Mutations in a minibinder against a Bacteroidota four-helix bundle

A phenylalanine on one of the target's helices lay amid the binding site, where several side chains from the binder's second helix met it. The target was a four-helix bundle protein from Bacteroidota, possibly one domain of a larger chain, and the binder had 68 residues. All structures and outcomes here came from computational prediction, not from experiment.

Target sequence: MTFEFSLKIIALSEELRAIHKYEMASQIFRSGTSIGANIMEAQNAESKADFIYKFKRSAKESDEFHYWLKLCEASDLHPNPSKEVHSELRSISLIISKIISSSKKG

Starting binder sequence: SALKEYEEKETQIMNNMMRQAEQVVEEDEEEDEDDDEVLDKFIKVFKDARKKLQKLFKKFQKFMAANQ

Structure prediction before any mutation:
Amino acid sequence: MTFEFSLKIIALSEELRAIHKYEMASQIFRSGTSIGANIMEAQNAESKADFIYKFKRSAKESDEFHYWLKLCEASDLHPNPSKEVHSELRSISLIISKIISSSKKG
Amino acid sequence: SALKEYEEKETQIMNNMMRQAEQVVEEDEEEDEDDDEVLDKFIKVFKDARKKLQKLFKKFQKFMAANQ
């Protein structure tokens, strides 16, 4: 899921570069692949606090990626993200959100 | 190849980890579990995947060393 998601983001970024949307491609590549990278780092967490920290970083990247994705869809940009990208992002976002909300006391 | 096989098994472990994490979300939505219990379940899911990945990586390292 997360690795496959990152591969799809790379493919989307390459498609955007092919139509000369270099800045959008760069932002989607960076923010989209950082979500998966932070999740992979979380499974190597050395403590509960480190685990939560890694997911807080992933949440920030997820929010940024959602923004860039919405801009991509709202513009005349082609290609658009696939349904699989949206579905995987929704699932990942729910996991991140639940971990962060569960880490808050009160 | 050995590298491709390693990568496929790594992907399987990560996919299973994420599916198990999805189940934690679904279980909490159904049962309204305590926040500490939910967090501990996520930590266990990721720790179990970590152990599998470490075991897989050590197997791969031994194979590569034996087949220089």

Each variant was made by mutating the baseline, the best binder design up to that point, and was compared with it.

L39V shortened a leucine in the binder's second helix that touched target Lys48, Phe51, Ile52 and Ser103. Upon this mutation, the complex was predicted to form less readily. Valine kept Lys48 and Ile52 and met Ser102, but lost Phe51 and Ser103. Although binder Asp36 gained a salt bridge to Lys48, the shorter side chain probably left this hydrophobic patch underfilled.

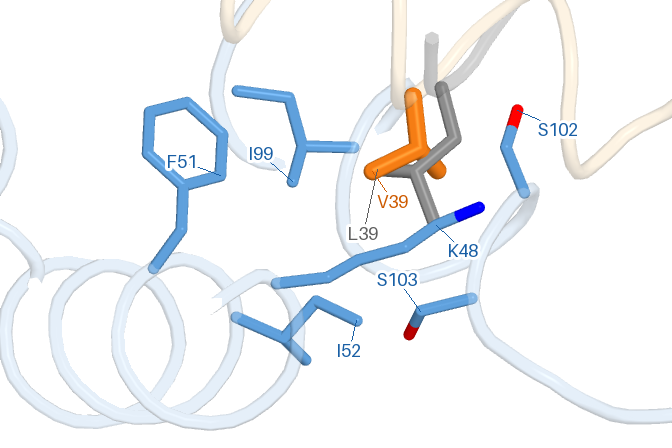
L39V near target Lys48, Phe51, Ile52 and Ser103, with the old side chain gray, the new one orange and target residues blue. The close-ups each come from a single predicted structure, whose polar contacts are dashed; the discussion ignores those that don't recur across predictions.

A21L enlarged a first-helix alanine that rested against target Ile95. Predicted binding worsened sharply. The variant could not be placed reliably on the target, which suggested that the helix lay too close to Ile95 to admit a leucine.

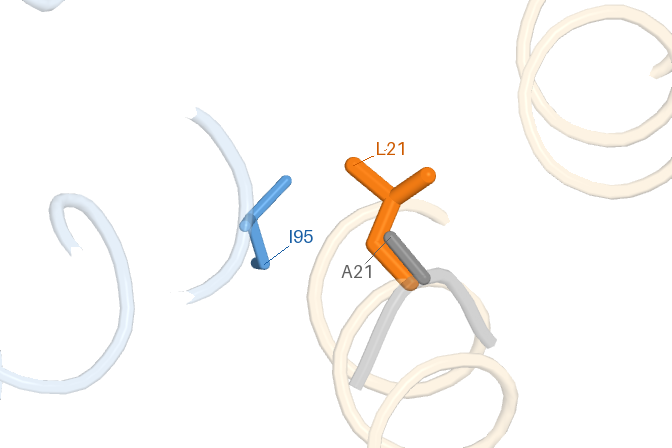
A21L beside target Ile95.

D35V and F46L altered the second helix, where Asp35 touched target Ser102 and Phe46 lay against target Ile39, Gln43, Phe51 and Phe55. The variant's affinity was estimated to be far below the baseline's, and no dependable complex emerged. Losing the aromatic ring was a plausible cause, although the two mutations could not be separated.

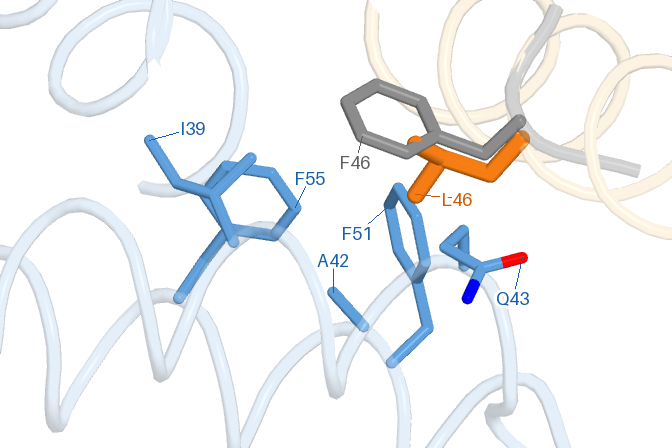
F46L, overlaid on the baseline pose, near target Ile39, Gln43, Phe51 and Phe55.

F46M and R50Y replaced the same phenylalanine and an arginine that touched target Gln43 and Asn44 and hydrogen-bonded to the Ala45 backbone. Judged against the baseline, the pair greatly diminished predicted binding, leaving the binder's position uncertain. Flexible methionine may have substituted poorly for a flat ring, or tyrosine may have missed the backbone bond.

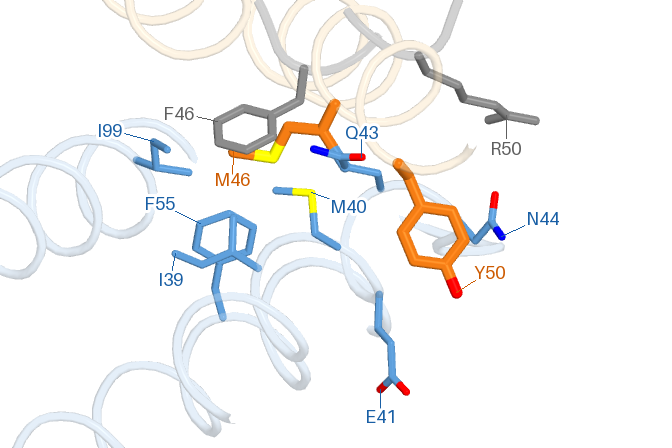
F46M and R50Y near target Ile39, Gln43, Asn44 and Phe55.

V38P put proline in place of a second-helix valine that contacted target Lys98 and Ser102. The prediction: a much worse binder, with no well-defined placement. Proline lacks the amide hydrogen needed for helical hydrogen bonding and probably distorted this stretch.

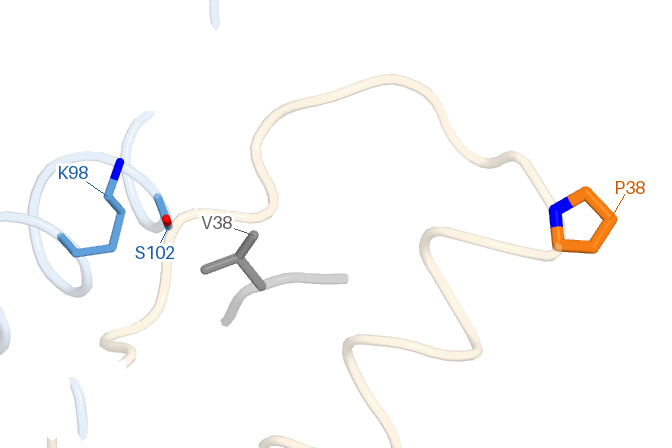
V38P, overlaid on the baseline pose, beside target Lys98 and Ser102.

E10K reversed the charge of a first-helix glutamate that had no consistent contact with the target. The computed verdict was improved binding, and the variant became the baseline. Lysine only grazed target Met40, too little to explain the gain. A more favorable charge near target Glu4 was one possibility.

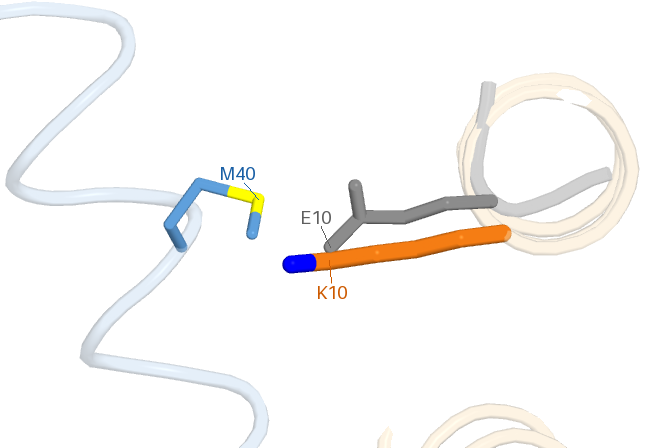
E10K near target Met40.

L39K and F42W changed two second-helix residues: Leu39 now touched target Lys48, Phe51 and Ser103, and Phe42 touched Phe51, Lys98 and Ile99. Upon these mutations, the modelled complex formed far less readily and had no reliable arrangement. A charge in a hydrophobic patch, an oversized ring, or both could have been responsible.

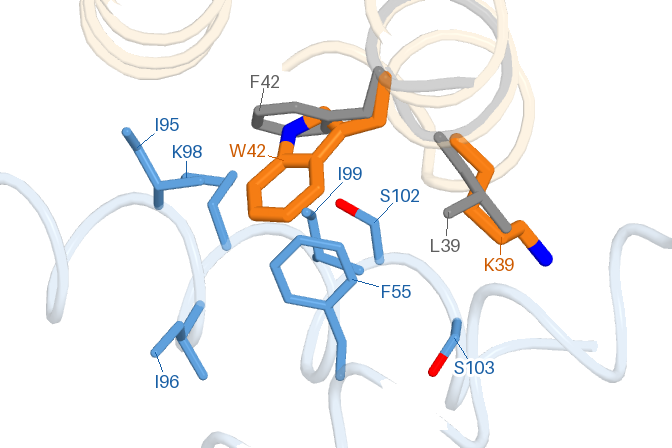
L39K and F42W, overlaid on the baseline pose, near target Ile95, Lys98, Ile99 and Ser103.

D35Y replaced the aspartate that lay against target Ser102 and, in this baseline, Lys105. Predicted binding worsened. Tyrosine touched the same residues, so the contacts alone did not explain the decline. A bulky ring may have suited this polar end of the target less than a small polar group.

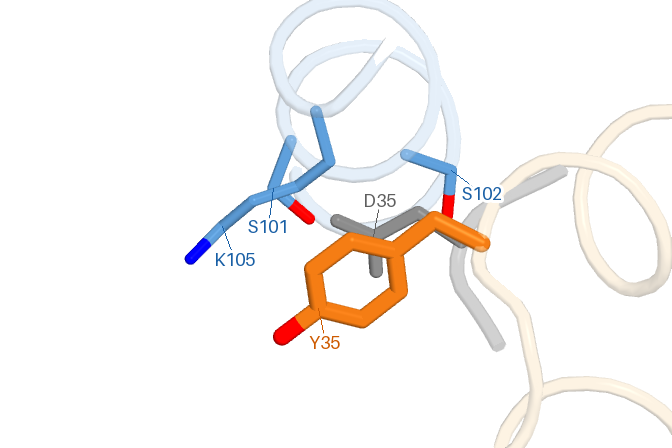
D35Y near target Ser101, Ser102 and Lys105.

K10F and F42M replaced the lysine that grazed target Met40 and the phenylalanine beside target Phe51, Lys98 and Ile99. The variant's estimated affinity was much lower than the baseline's. Phe10 reached target Phe3 and Met40, Met42 exchanged Lys98 for Ile95, and binder Met18 lost target Thr2. The added hydrophobic contacts apparently did not offset losing the charge, the ring at position 42, or both.

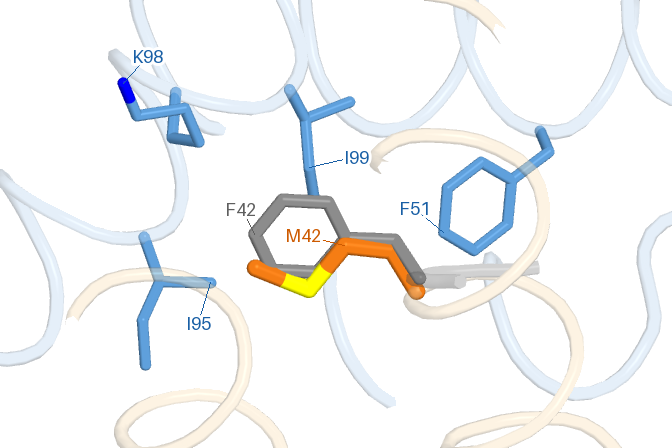
F42M among target Phe51, Ile95, Lys98 and Ile99.

L39M and I43L changed residues one helical turn apart, both touching target Lys48 and Phe51, with Leu39 also touching Ser103. Relative to the baseline, the pair conferred improved predicted binding and was carried forward. Met39 left Lys48 but spanned Phe51, Ile52, Ile99, Ser102 and Ser103, while Leu43 kept isoleucine's partners. Elsewhere, binder Leu53 gained target Gln43, while binder Asp40 lost its salt bridge to Lys48, Phe42 lost Phe51 and Phe46 lost Ile39. Methionine's longer reach may have filled the patch better, though neither mutation was tested alone.

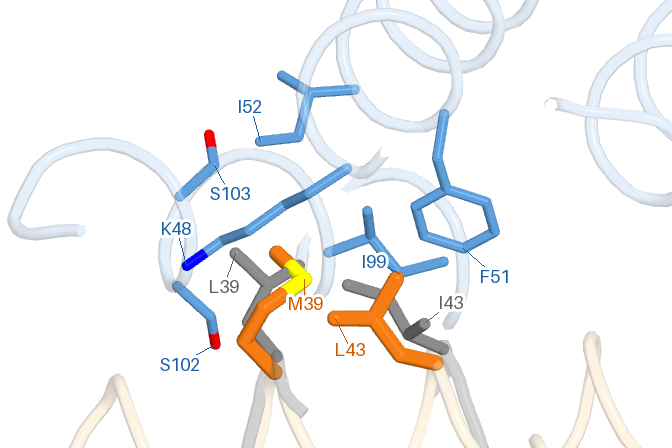
L39M and I43L near target Lys48, Phe51, Ile52, Ile99, Ser102 and Ser103.

V38Q and A49R lengthened two second-helix residues, the valine against target Lys98 and Ser102 and an alanine that brushed target Gln43. The modelled result: a far worse binder, without a trustworthy pose. Either long polar side chain could have crowded a space previously held by a small nonpolar one.

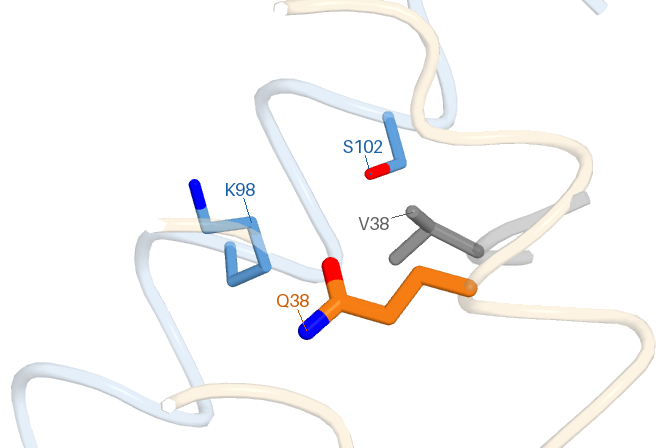
V38Q, overlaid on the baseline pose, beside target Lys98 and Ser102.

L43T and R50P replaced the leucine against target Lys48 and Phe51 and the arginine bonded to the target's Ala45 backbone. The predicted verdict was severely reduced binding, and the binder found no clear position. Threonine offered less hydrophobic surface, while proline could not make arginine's hydrogen bond and may have bent the helix.

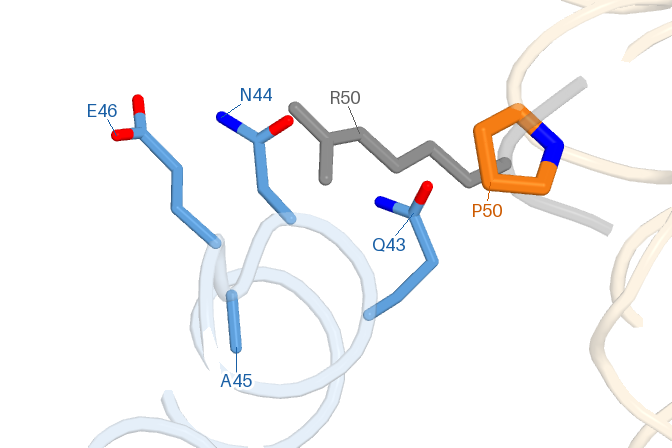
R50P, overlaid on the baseline pose, near target Gln43, Asn44, Ala45 and Glu46.

V25I and F42R altered first-helix Val25, which touched target Ile95 and Lys98, and Phe42, which touched Lys98 and Ile99. With both mutations, the complex was expected to form much less readily, and its geometry was unresolved. A positive charge beside Ile99 and Lys98 seemed the likelier problem, but crowding by isoleucine could not be excluded.

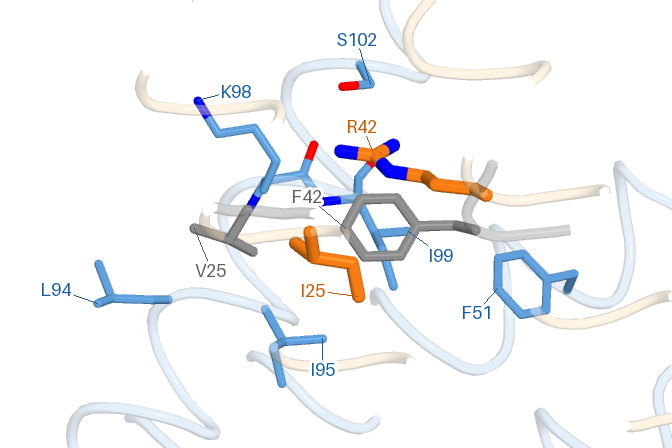
V25I and F42R, overlaid on the baseline pose, near target Ile95, Lys98 and Ile99.

F46Y added a hydroxyl to the ring that lay against target Gln43, Phe51 and Phe55. Computed binding worsened greatly. Tyrosine kept those partners and also touched Ala42, but its hydroxyl found no hydrogen bond to the target. Burying an unsatisfied polar group in a snug hydrophobic pocket was the probable cost.

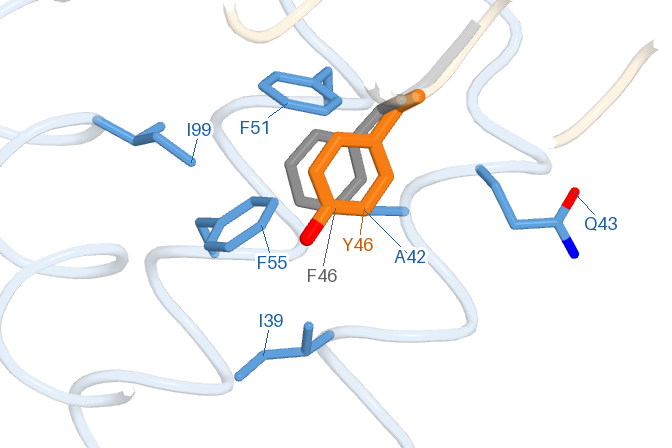
F46Y among target Ala42, Gln43, Phe51 and Phe55.

D35L and F46N replaced that same ring and the aspartate, which now touched target Ser102 and formed a salt bridge with Lys105. The variant's affinity was estimated to fall far short of the baseline's, and no credible complex was obtained. Leucine could not keep the salt bridge, and small, polar asparagine was probably a poor match for the aromatic pocket.

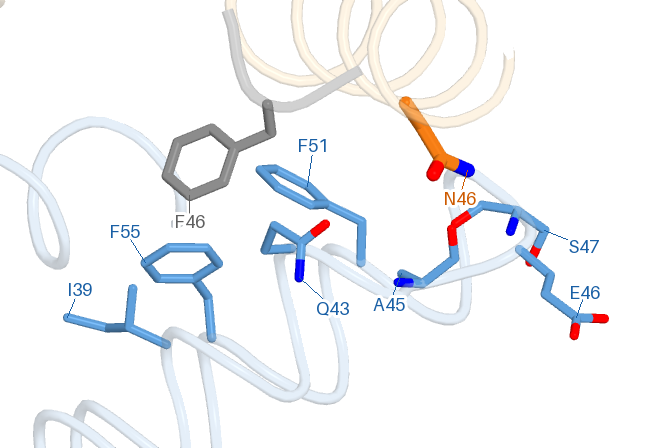
F46N, overlaid on the baseline pose, near target Ile39, Gln43, Phe51 and Phe55.

M14D introduced an acid in place of a first-helix methionine touching target Met40 and Gln43. Judged against the baseline, it left predicted binding essentially unchanged and was not kept. Aspartate still touched Met40 and hydrogen-bonded to Gln43, while binder Phe42 and Phe46 regained target Phe51 and Ile39, respectively. These interactions may have balanced the loss of hydrophobic bulk.

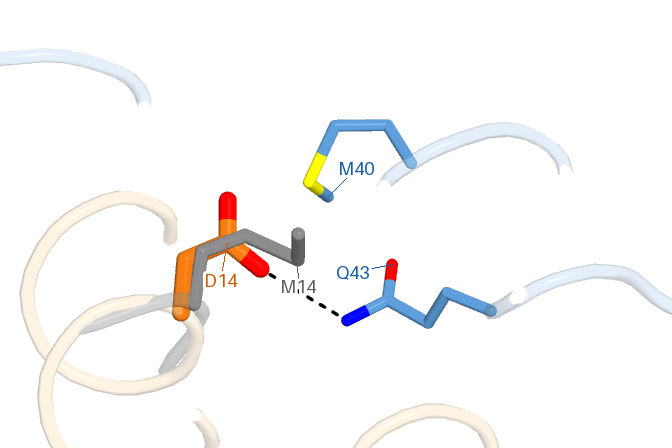
M14D beside target Met40 and Gln43.

E22L and D35N removed two acids. First-helix Glu22 touched target Met1 and Ile95 and hydrogen-bonded to Ser91, while Asp35 touched Ser102 and paired with Lys105. The prediction: a better binder, which became the baseline. Leu22 lay against Ser91 and Ile95, and Asn35 kept Ser102 while trading the salt bridge for a hydrogen bond to the Lys104 backbone. Better nonpolar cover of Ile95, the backbone bond, or both may have produced the gain.

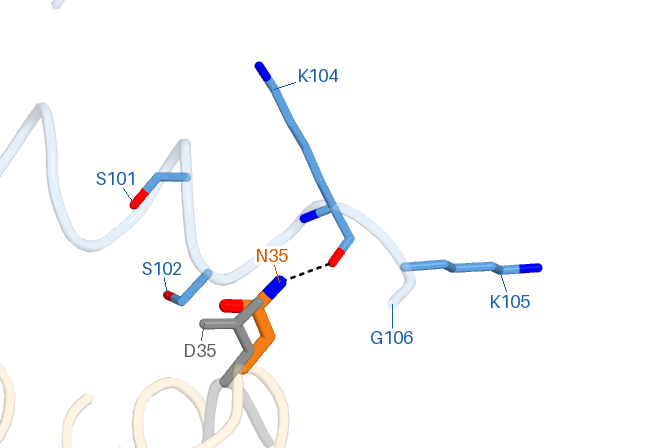
D35N near target Ser102, Lys104 and Lys105.

D28S shortened a first-helix aspartate that lay against target Lys98 and formed a salt bridge with it. The computed verdict was little change in binding, so Asp28 stayed. Serine hydrogen-bonded to the same lysine, suggesting that a neutral polar partner sufficed.

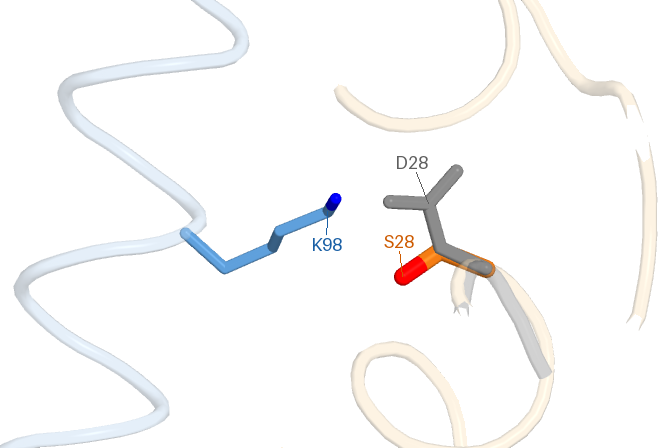
D28S beside target Lys98.

L53T replaced a second-helix leucine that touched target Gln43. Upon this mutation, the complex was predicted to form about as readily, and the baseline was retained. Threonine hydrogen-bonded to Gln43, and binder Phe42 regained target Phe51. The glutamine apparently accepted either a polar or a nonpolar neighbor here.

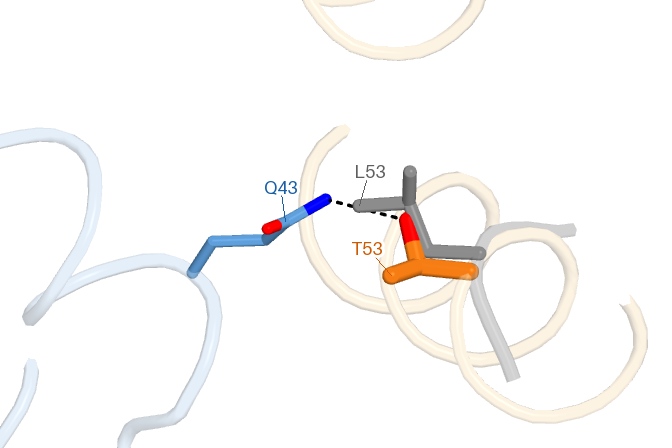
L53T beside target Gln43.

The best design overall carried E10K, E22L, D35N, L39M and I43L. It was predicted to bind far better than the starting design, with a confidently modelled interface.

Final binder sequence: SALKEYEEKKTQIMNNMMRQALQVVEEDEEEDEDNDEVMDKFLKVFKDARKKLQKLFKKFQKFMAANQ

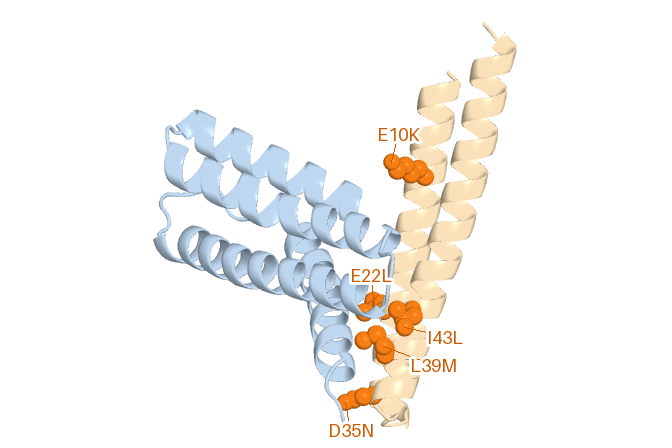
The final complex, with the target pale blue, the binder pale orange and side chains that differ from the start as orange spheres.

The predictions favored a closely fitted hydrophobic core on the binder's second helix. This comprised phenylalanine at position 46 against target Phe51 and Phe55, methionine at 39 reaching Phe51, Ile52 and Ile99, and leucine at 43 beside Lys48 and Phe51. Phe42 and Val38 covered the region around target Lys98, although Phe42 was only ever mutated alongside another residue. On the first helix, the favored design set small Ala21 and nonpolar Leu22 and Val25 against target Ile95.

Around that core, the predictions favored lysine at binder position 10, a small polar residue at 35, and Arg50 bonded to the target backbone, though the arginine was never tested alone. Positions 14, 28 and 53 each tolerated a small hydrogen-bonding replacement. The clearest things to avoid were added bulk at 21, proline at 38, a hydroxyl on the ring at 46, a shorter side chain at 39 and a large ring at 35. Paired mutations also argued, less directly, against positive charges at 39 and 42 and against giving up either core phenylalanine.